Our target is an N-acetyltransferase from Betaproteobacteria, or possibly one domain of that protein. The site takes in the end of a helix, the loop that follows it, and some neighbouring strands and loops. It sets exposed hydrophobic side chains beside a run of acidic ones.

Here is the target sequence: METMTAAIYATRVHLRLLVEDDLEMTLAWRNRDEVRRWFKQSDVISLESHRAWFTKHQLVDDAFMFVVEENATNAPVGQVSIYAIDREVGEAEVGRFIAAPGISGQGYMRDAISALVHFAFSDLRLQRVYLEVLADNARAIRLYESLAFRKHGEHDGLVVMELRAG

And here is the starting binder, an antibody Fv: VH: QVQLVESGGGVVQPGRSLRLSCAASGFIFDHYNMHWVRQAPGKGLEWVALIKLLEGRKYYSDSVKGRFTISRDNSKNTLYLQLKSLRPDDTAVYYCVGSIQKISKMGDVHWGQGTLVTVSS VL: DIQMTQSPSSLSASIGDRVTITCRASRHIDKRLNWYQHKPGRAPKLLIYEVSKLKAGVPSRFSGSGSGTDFTFTISSLQPEDFATYYCQQFSSRSWAFGGGTKVDIK

Computed backbone of the complex, before any changes:
């Protein structure tokens, strides 16, 4: 998996790996108020902390962070990620779904999450992906349900949702 | 020079608790997955626990799950293992081990010299 | 958990002998297997990672082969410093597992 270099294409978007040159843009996305409130750690993040986070992710092969780009323009429209990948158990967590400003309601993130799930099942050969979402984030829960995720449990105000291959 | 130095071992009665520490130096501690590995007298090496560099995710062998807790303090370059409800078969030398997870770096592993835990009445 | 079955548990050999140790995983582990040397009073020493890759400074008389579930470690010509216990070790993103060890003694 250290050699994953090809973009993952869907109908309107593709996923490419996050690179260092993206970090100022993705920091700005992450630090918007409407984004921060849905993260467990809701504080504003410094560029130094964001770079440190990125550096740690370059040291592992059980996580991939993607930038979502529109196919027609290559314009960045968001981020999706997969992490805690375990090939022996056959599962991974998906999350850190962040839309770029002004693209809500256009279906790009739905397409991106669908492409990520396909990558998990076909390329990584996993049998299960799961995510955590704040229980009061009804919009996100409805989105995940539309992608066939189902509630699997809850803890500490978080709903765990999962999707199985097959 | 890379060093991992374990401490906190000793003799303890069954049912009691101990906390082991591992002081790290000579490498960027925050960039390593950290493990505990033990060896009982006359037995082989046994993996005990892992705490990952990302988000502090923790994993345990079945033999210690529910009884042992691994943790780390990156500001002090220190790994910990809290051993609760100790049994005689937990008697072992406990090693602190640091590794990079990425497969191209698997040759980058560091071991401590171990600390002895003896559980006997 | 993955079980690693290592054989033999011990062997006796003379200097110059070819030594072969085998390790079997309870399920397919691709190439996620390392070999360690362990001498009393010392920390375990990684010799081979990813089945066949020698760690820097490890003599070429050590080698490894295999994939999937069946793995072999070989010392082509045993030297005095090679008397030790050897362990195979599986690794995954969430756990490690060691074989039971093979003690290599002087004949």

Residues are numbered sequentially along each chain, not by an antibody scheme. Every structure and every verdict on binding you will hear is computed, not measured. Each design is built on the best one so far, the reference, and compared with it.

We begin with heavy-chain K102T, in CDR-H3, and predicted binding is far weaker. Heavy-chain Lys102 lies against the target's Leu59 and Val60 and hydrogen-bonds to the backbone of its Gln58. With threonine, the antibody has no reliable placement. A short, branched side chain probably cannot match lysine's reach.

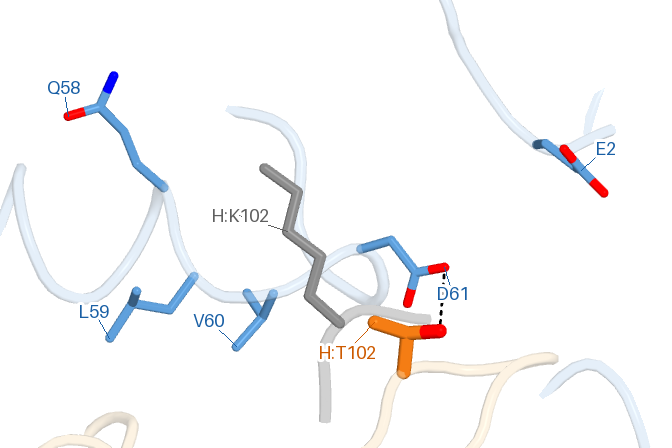
Heavy-chain K102T near target Gln58, Leu59 and Val60, with the old side chain gray, the new one orange and target residues blue. The close-ups each come from a single predicted structure, whose polar contacts are dashed; the text follows the consensus of the predictions, so the two can differ.

The next design combines heavy-chain L54F and R57K with light-chain F91Y, and it is far inferior by the score. In CDR-H2, heavy-chain Leu54 rests on target Lys56, His57 and Val60, while heavy-chain Arg57 meets target Ala84 and forms a salt bridge with Glu93. Light-chain Phe91, in CDR-L3, only grazes target Glu88. The new binding mode is uncertain, and this design alone cannot tell us which swap is responsible.

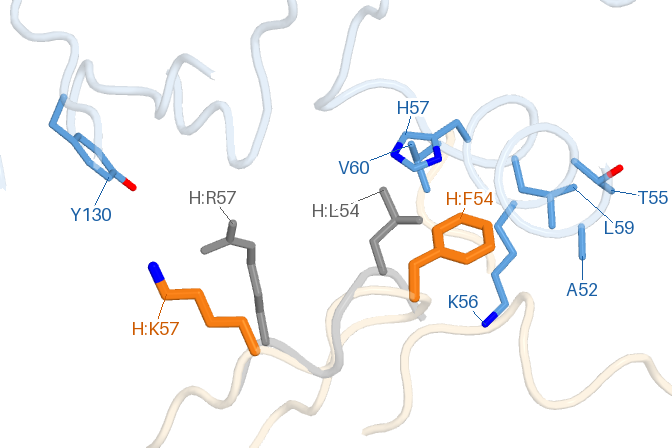
Heavy-chain L54F and R57K, overlaid on the reference pose, with target Lys56, His57 and Val60.

Now take heavy-chain R57K by itself. It gives a much poorer predicted binder, again without a dependable pose, so this swap suffices for a loss like the one we just saw. Lysine keeps the positive charge. That suggests target Glu93 and Ala84 need arginine's longer reach or its flat guanidinium group, which can donate several hydrogen bonds.

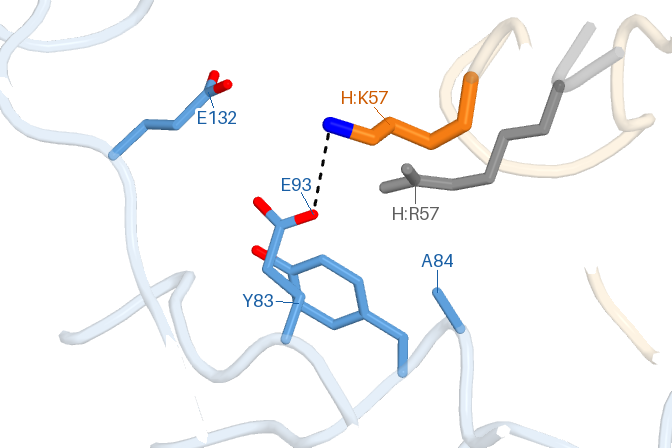
Heavy-chain R57K beside target Ala84 and Glu93.

Heavy-chain D30E and L54S, together with light-chain R32K, are expected to hurt badly. In the reference, heavy-chain Asp30 in CDR-H1 pairs with target Lys56, and light-chain Arg32 in CDR-L1 pairs with target Glu88. The swaps preserve both charges but alter their geometry, while serine removes the hydrophobic bulk of heavy-chain Leu54. The model cannot settle on a complex, and any of the three could be the cause.

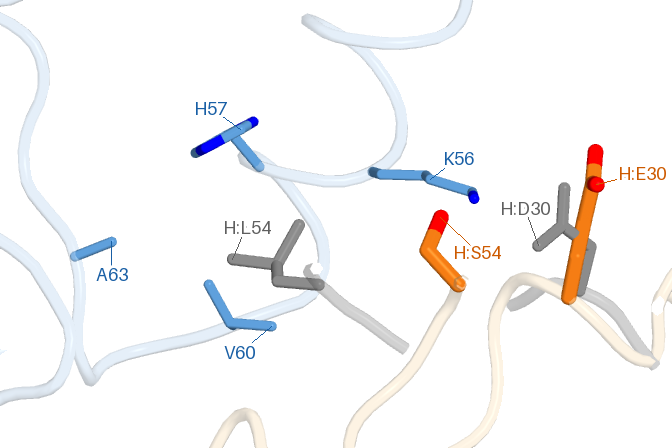
Heavy-chain L54S and D30E, overlaid on the reference pose, near target Lys56, His57 and Val60.

With heavy-chain S104R, in CDR-H3, predicted binding is weaker. The serine has no consistent contact with the target, yet arginine leaves the pose in doubt. There is no lost serine contact to explain this; perhaps the larger residue disturbs the loop.

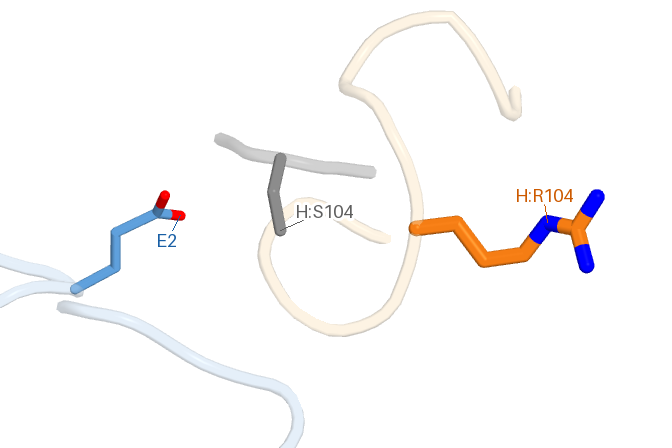
Heavy-chain S104R, overlaid on the reference pose, near target Glu2.

Light-chain F91L is superior by the score and becomes the reference. Phenylalanine only brushed target Glu88, and leucine makes no lasting target contact. Around it, though, light-chain Arg32 switches its salt bridge from target Glu88 to Asp61, and heavy-chain Leu54 lets go of target His57. The benefit therefore looks indirect, possibly because a smaller side chain lets its neighbours settle differently.

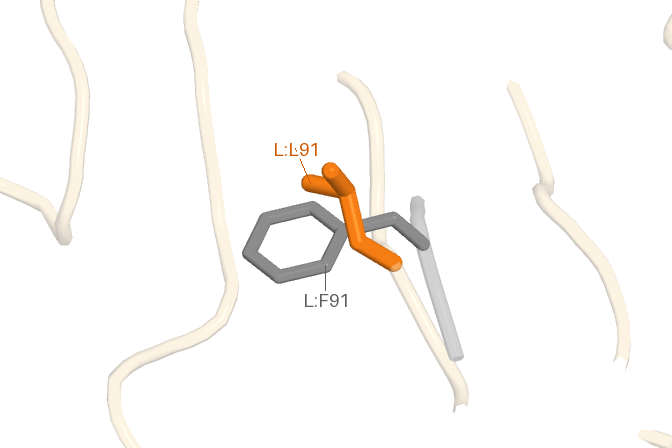
Light-chain F91L, with no target residue near enough to be drawn.

Next come heavy-chain D30Y and L53M with light-chain S92T, a combination predicted to destabilize the complex severely. In the reference, heavy-chain Asp30 touches target Lys56, heavy-chain Leu53 covers target Lys56, Leu59 and Val60, and light-chain Ser92 hydrogen-bonds to target Glu88. The swaps add a ring, a more flexible chain and a branch, respectively. No trustworthy pose emerges, and we cannot separate their effects.

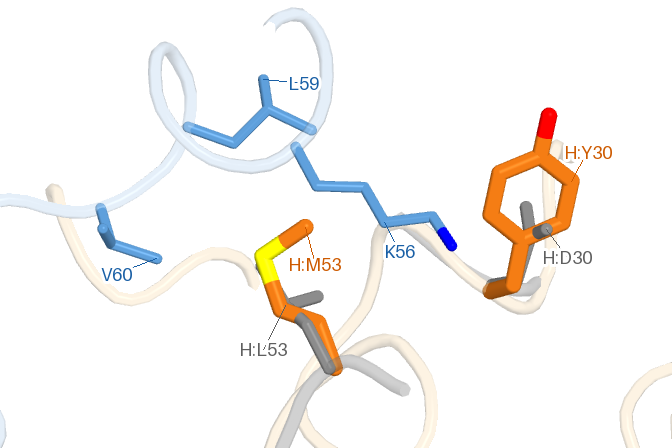
Heavy-chain L53M and D30Y, overlaid on the reference pose, with target Lys56, Leu59 and Val60.

Heavy-chain I103K leaves predicted binding about the same. Both isoleucine and lysine hydrogen-bond to target Asp61 through their own backbone, which probably explains why such different side chains are tolerated. Heavy-chain Leu53 picks up a backbone hydrogen bond to target Lys56, to no net benefit, and we keep the isoleucine.

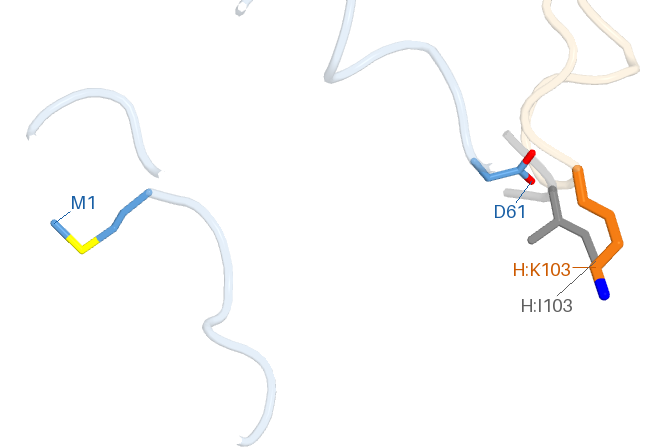
Heavy-chain I103K near target Met1 and Asp61.

Heavy-chain H31D, in CDR-H1, is level with the reference by the score. Aspartate sits against target Leu59 just as histidine does, and heavy-chain Leu54 regains its contact with target His57. The ring seems dispensable, but the swap is not carried forward.

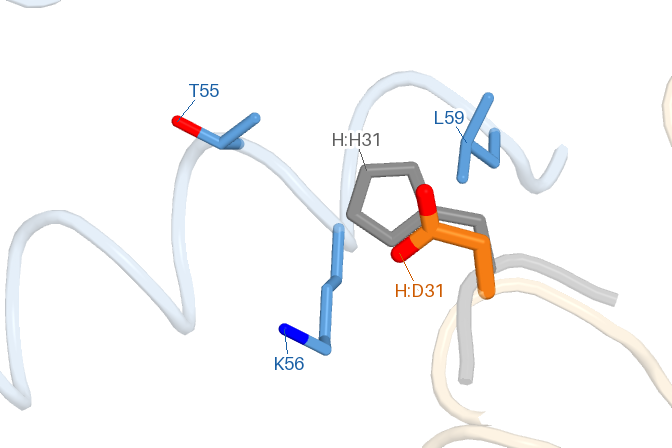
Heavy-chain H31D with target Thr55, Lys56 and Leu59.

At the same position, heavy-chain H31N makes a better predicted binder, and we adopt it as the reference. Asparagine also touches target Leu59, and heavy-chain Leu54 again recovers target His57. Since aspartate did as much, the contacts alone don't account for the gain. A small neutral amide may suit this hydrophobic neighbour better than either a charge or a bulkier ring.

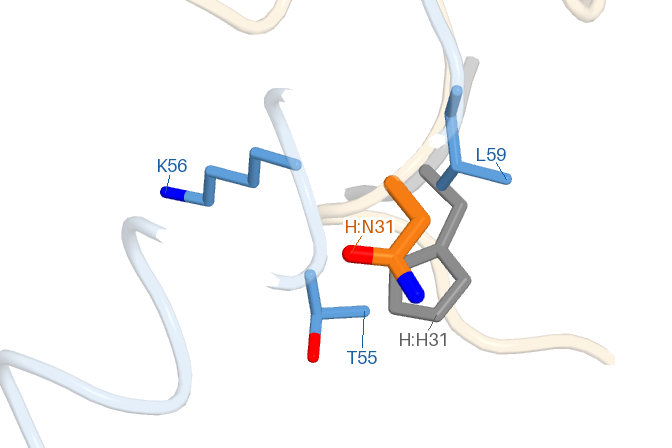
Heavy-chain H31N with target Thr55, Lys56 and Leu59.

Light-chain R94Q, in CDR-L3, is expected to hurt. Arginine forms salt bridges with target Asp86 and Glu91. Glutamine still lies against Asp86 and hydrogen-bonds to it, but has no charge to offer that acidic pair. Heavy-chain Gln101 gains a hydrogen bond to target Asp61, which apparently does not cover the loss.

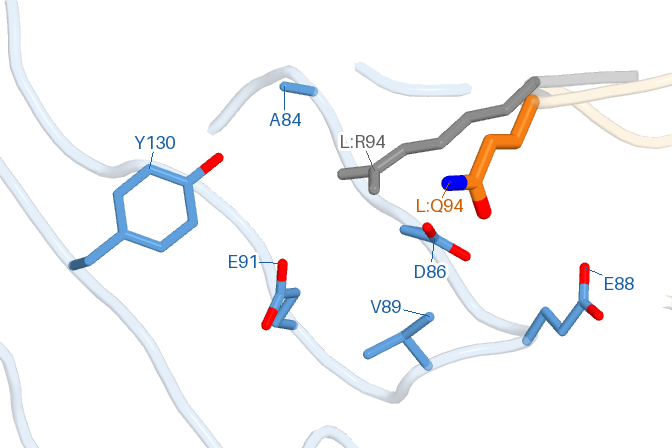
Light-chain R94Q beside target Asp86 and Glu91.

Now put light-chain R94Q together with light-chain S93P and heavy-chain I28T. This design is predicted to stabilize the complex, and all three swaps enter the reference. Light-chain Ser93 had a hydrogen bond to the backbone of target Ile85. Proline leans on target Asp62 instead, and light-chain Gln94 takes over the bond to Ile85 while staying against target Asp86. The arginine's salt bridges are gone, and heavy-chain Gln101 again reaches target Asp61. Heavy-chain position 28, in CDR-H1, has no persistent target contact before or after.

So a swap that is unfavorable alone can belong to a favorable combination. Proline may shape the loop to suit the glutamine, but neither it nor the threonine is tested separately.

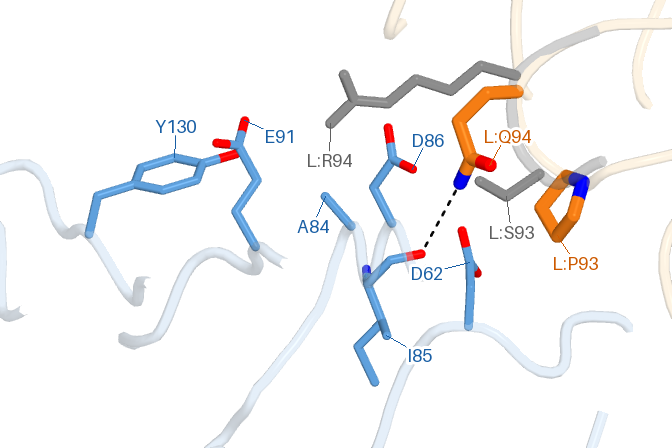
Light-chain R94Q and S93P with target Asp62, Ile85 and Asp86.

Returning to CDR-H3, heavy-chain K102Y is far inferior by the score. In the current reference, the lysine rests on target Leu59, and their backbones share a hydrogen bond. Tyrosine yields no convincing pose. Like threonine, it lacks both the charge and the long, flexible chain.

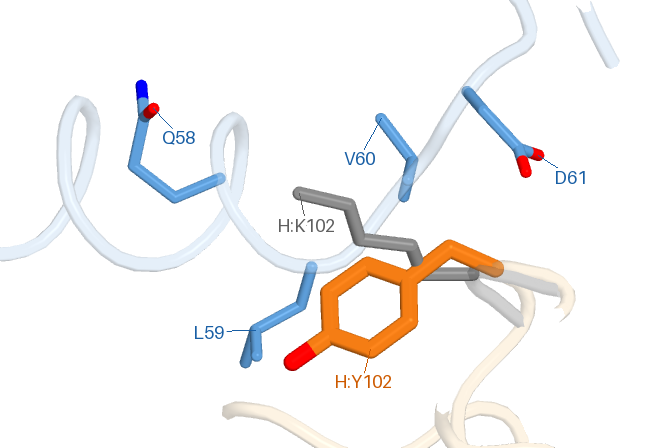
Heavy-chain K102Y, overlaid on the reference pose, near target Gln58, Leu59 and Val60.

For heavy-chain I100L, predicted binding is weaker. Isoleucine touches target Leu59, whereas leucine does not hold that contact. Heavy-chain Leu53 also loses target Leu59, and heavy-chain Lys102 loses its backbone bond to it. New contacts, from heavy-chain Lys102 to target Val60 and from the backbone of light-chain Ile2 to target Glu88, fail to compensate. Moving a single branch seems to loosen the whole fit around target Leu59.

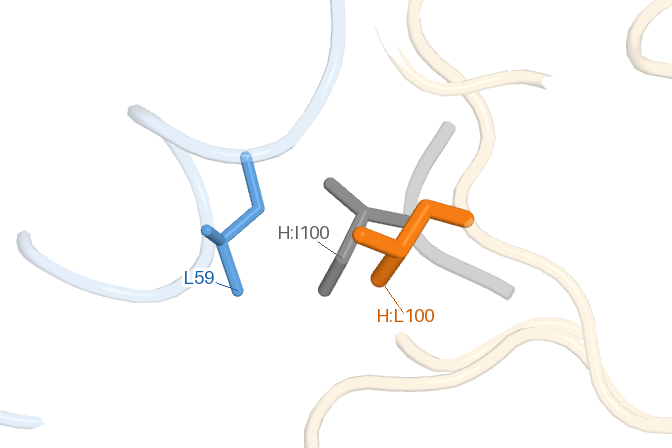
Heavy-chain I100L beside target Leu59.

Heavy-chain K102Q gives a much poorer predicted binder. Here we do get a pose: glutamine lies against target Leu59 and Val60, and a hydrogen bond to the backbone of target Gln58 replaces lysine's backbone bond to Leu59. Light-chain Arg27 also gains a bond to the backbone of target Glu88. These contacts hardly explain so large a drop. Threonine, tyrosine and glutamine are all neutral, so lysine's charge may matter near this acidic surface, even without a salt bridge of its own.

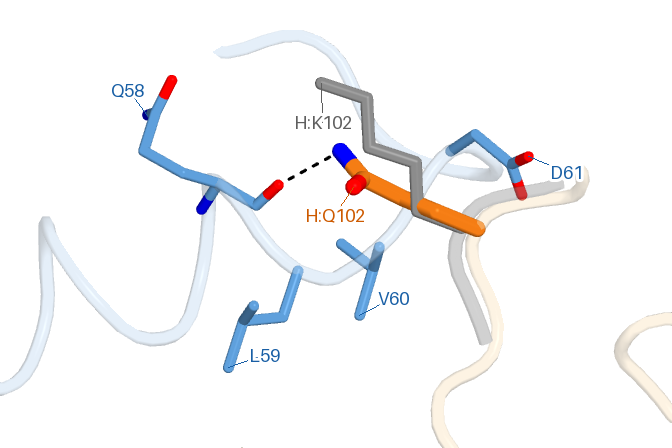
Heavy-chain K102Q with target Gln58, Leu59 and Val60.

One position along, heavy-chain Q101F is predicted to destabilize the complex greatly. Glutamine sits against target Val60 and hydrogen-bonds to target Asp61 and Asp62. Phenylalanine's ring cannot supply such bonds, a likely reason the pose becomes uncertain.

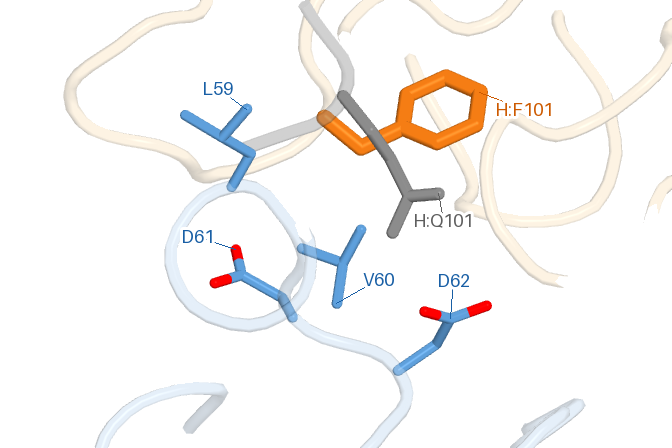
Heavy-chain Q101F, overlaid near target Val60, Asp61 and Asp62.

With heavy-chain Q101Y, predicted binding is also far weaker, and the placement is again unreliable. Adding a hydroxyl to the ring does not rescue it. Both aromatics are probably too bulky and rigid to stand in for an amide between target Val60, Asp61 and Asp62.

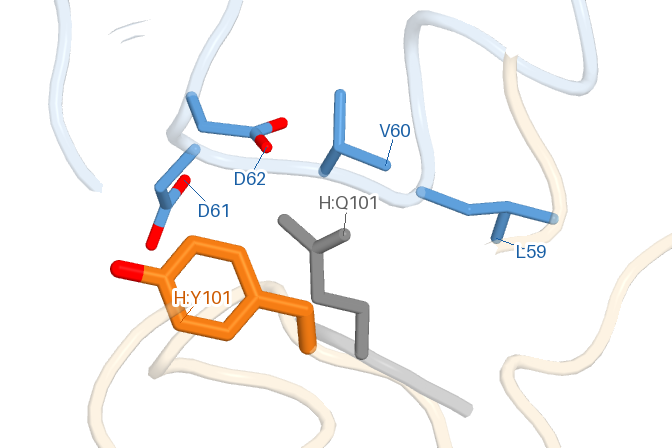
Heavy-chain Q101Y near target Val60, Asp61 and Asp62.

The best design overall, then, carries heavy-chain I28T and H31N with light-chain F91L, S93P and R94Q. It is a far better predicted binder than the starting antibody, and its interface is modelled with confidence.

Here is its sequence: VH: QVQLVESGGGVVQPGRSLRLSCAASGFTFDNYNMHWVRQAPGKGLEWVALIKLLEGRKYYSDSVKGRFTISRDNSKNTLYLQLKSLRPDDTAVYYCVGSIQKISKMGDVHWGQGTLVTVSS VL: DIQMTQSPSSLSASIGDRVTITCRASRHIDKRLNWYQHKPGRAPKLLIYEVSKLKAGVPSRFSGSGSGTDFTFTISSLQPEDFATYYCQQLSPQSWAFGGGTKVDIK

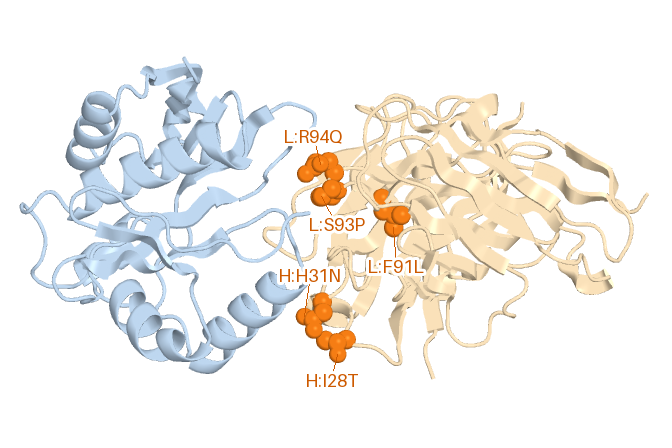
The final complex, with the target pale blue, the binder pale orange and side chains that differ from the start as orange spheres.

So what does this target want? The predictions favor close aliphatic packing on its Lys56-to-Val60 stretch, supplied by heavy-chain Leu53, Leu54, Ile100 and Lys102, with a small neutral residue, heavy-chain Asn31, beside target Leu59. The two leucines are changed only in combinations, so their individual importance is less certain.

The acidic residues call for well-placed donors and positive charges. Heavy-chain Gln101 serves target Asp61 and Asp62, backed by light-chain Arg32 and heavy-chain Lys52, respectively, and heavy-chain Arg57 pairs with target Glu93. The target's own Arg96 is met by heavy-chain Glu55. In CDR-L3, the predictions favor Leu91, and Gln94 only in the company of light-chain Pro93 and heavy-chain Thr28. Heavy-chain position 103 binds through its backbone and accepts either isoleucine or lysine.

On the heavy chain, the predictions advise against aromatics at 101, neutral replacements at 102 and arginine at 104. They also warn against swaps that merely look conservative: lysine for heavy-chain Arg57 and leucine for heavy-chain Ile100 both weaken predicted binding.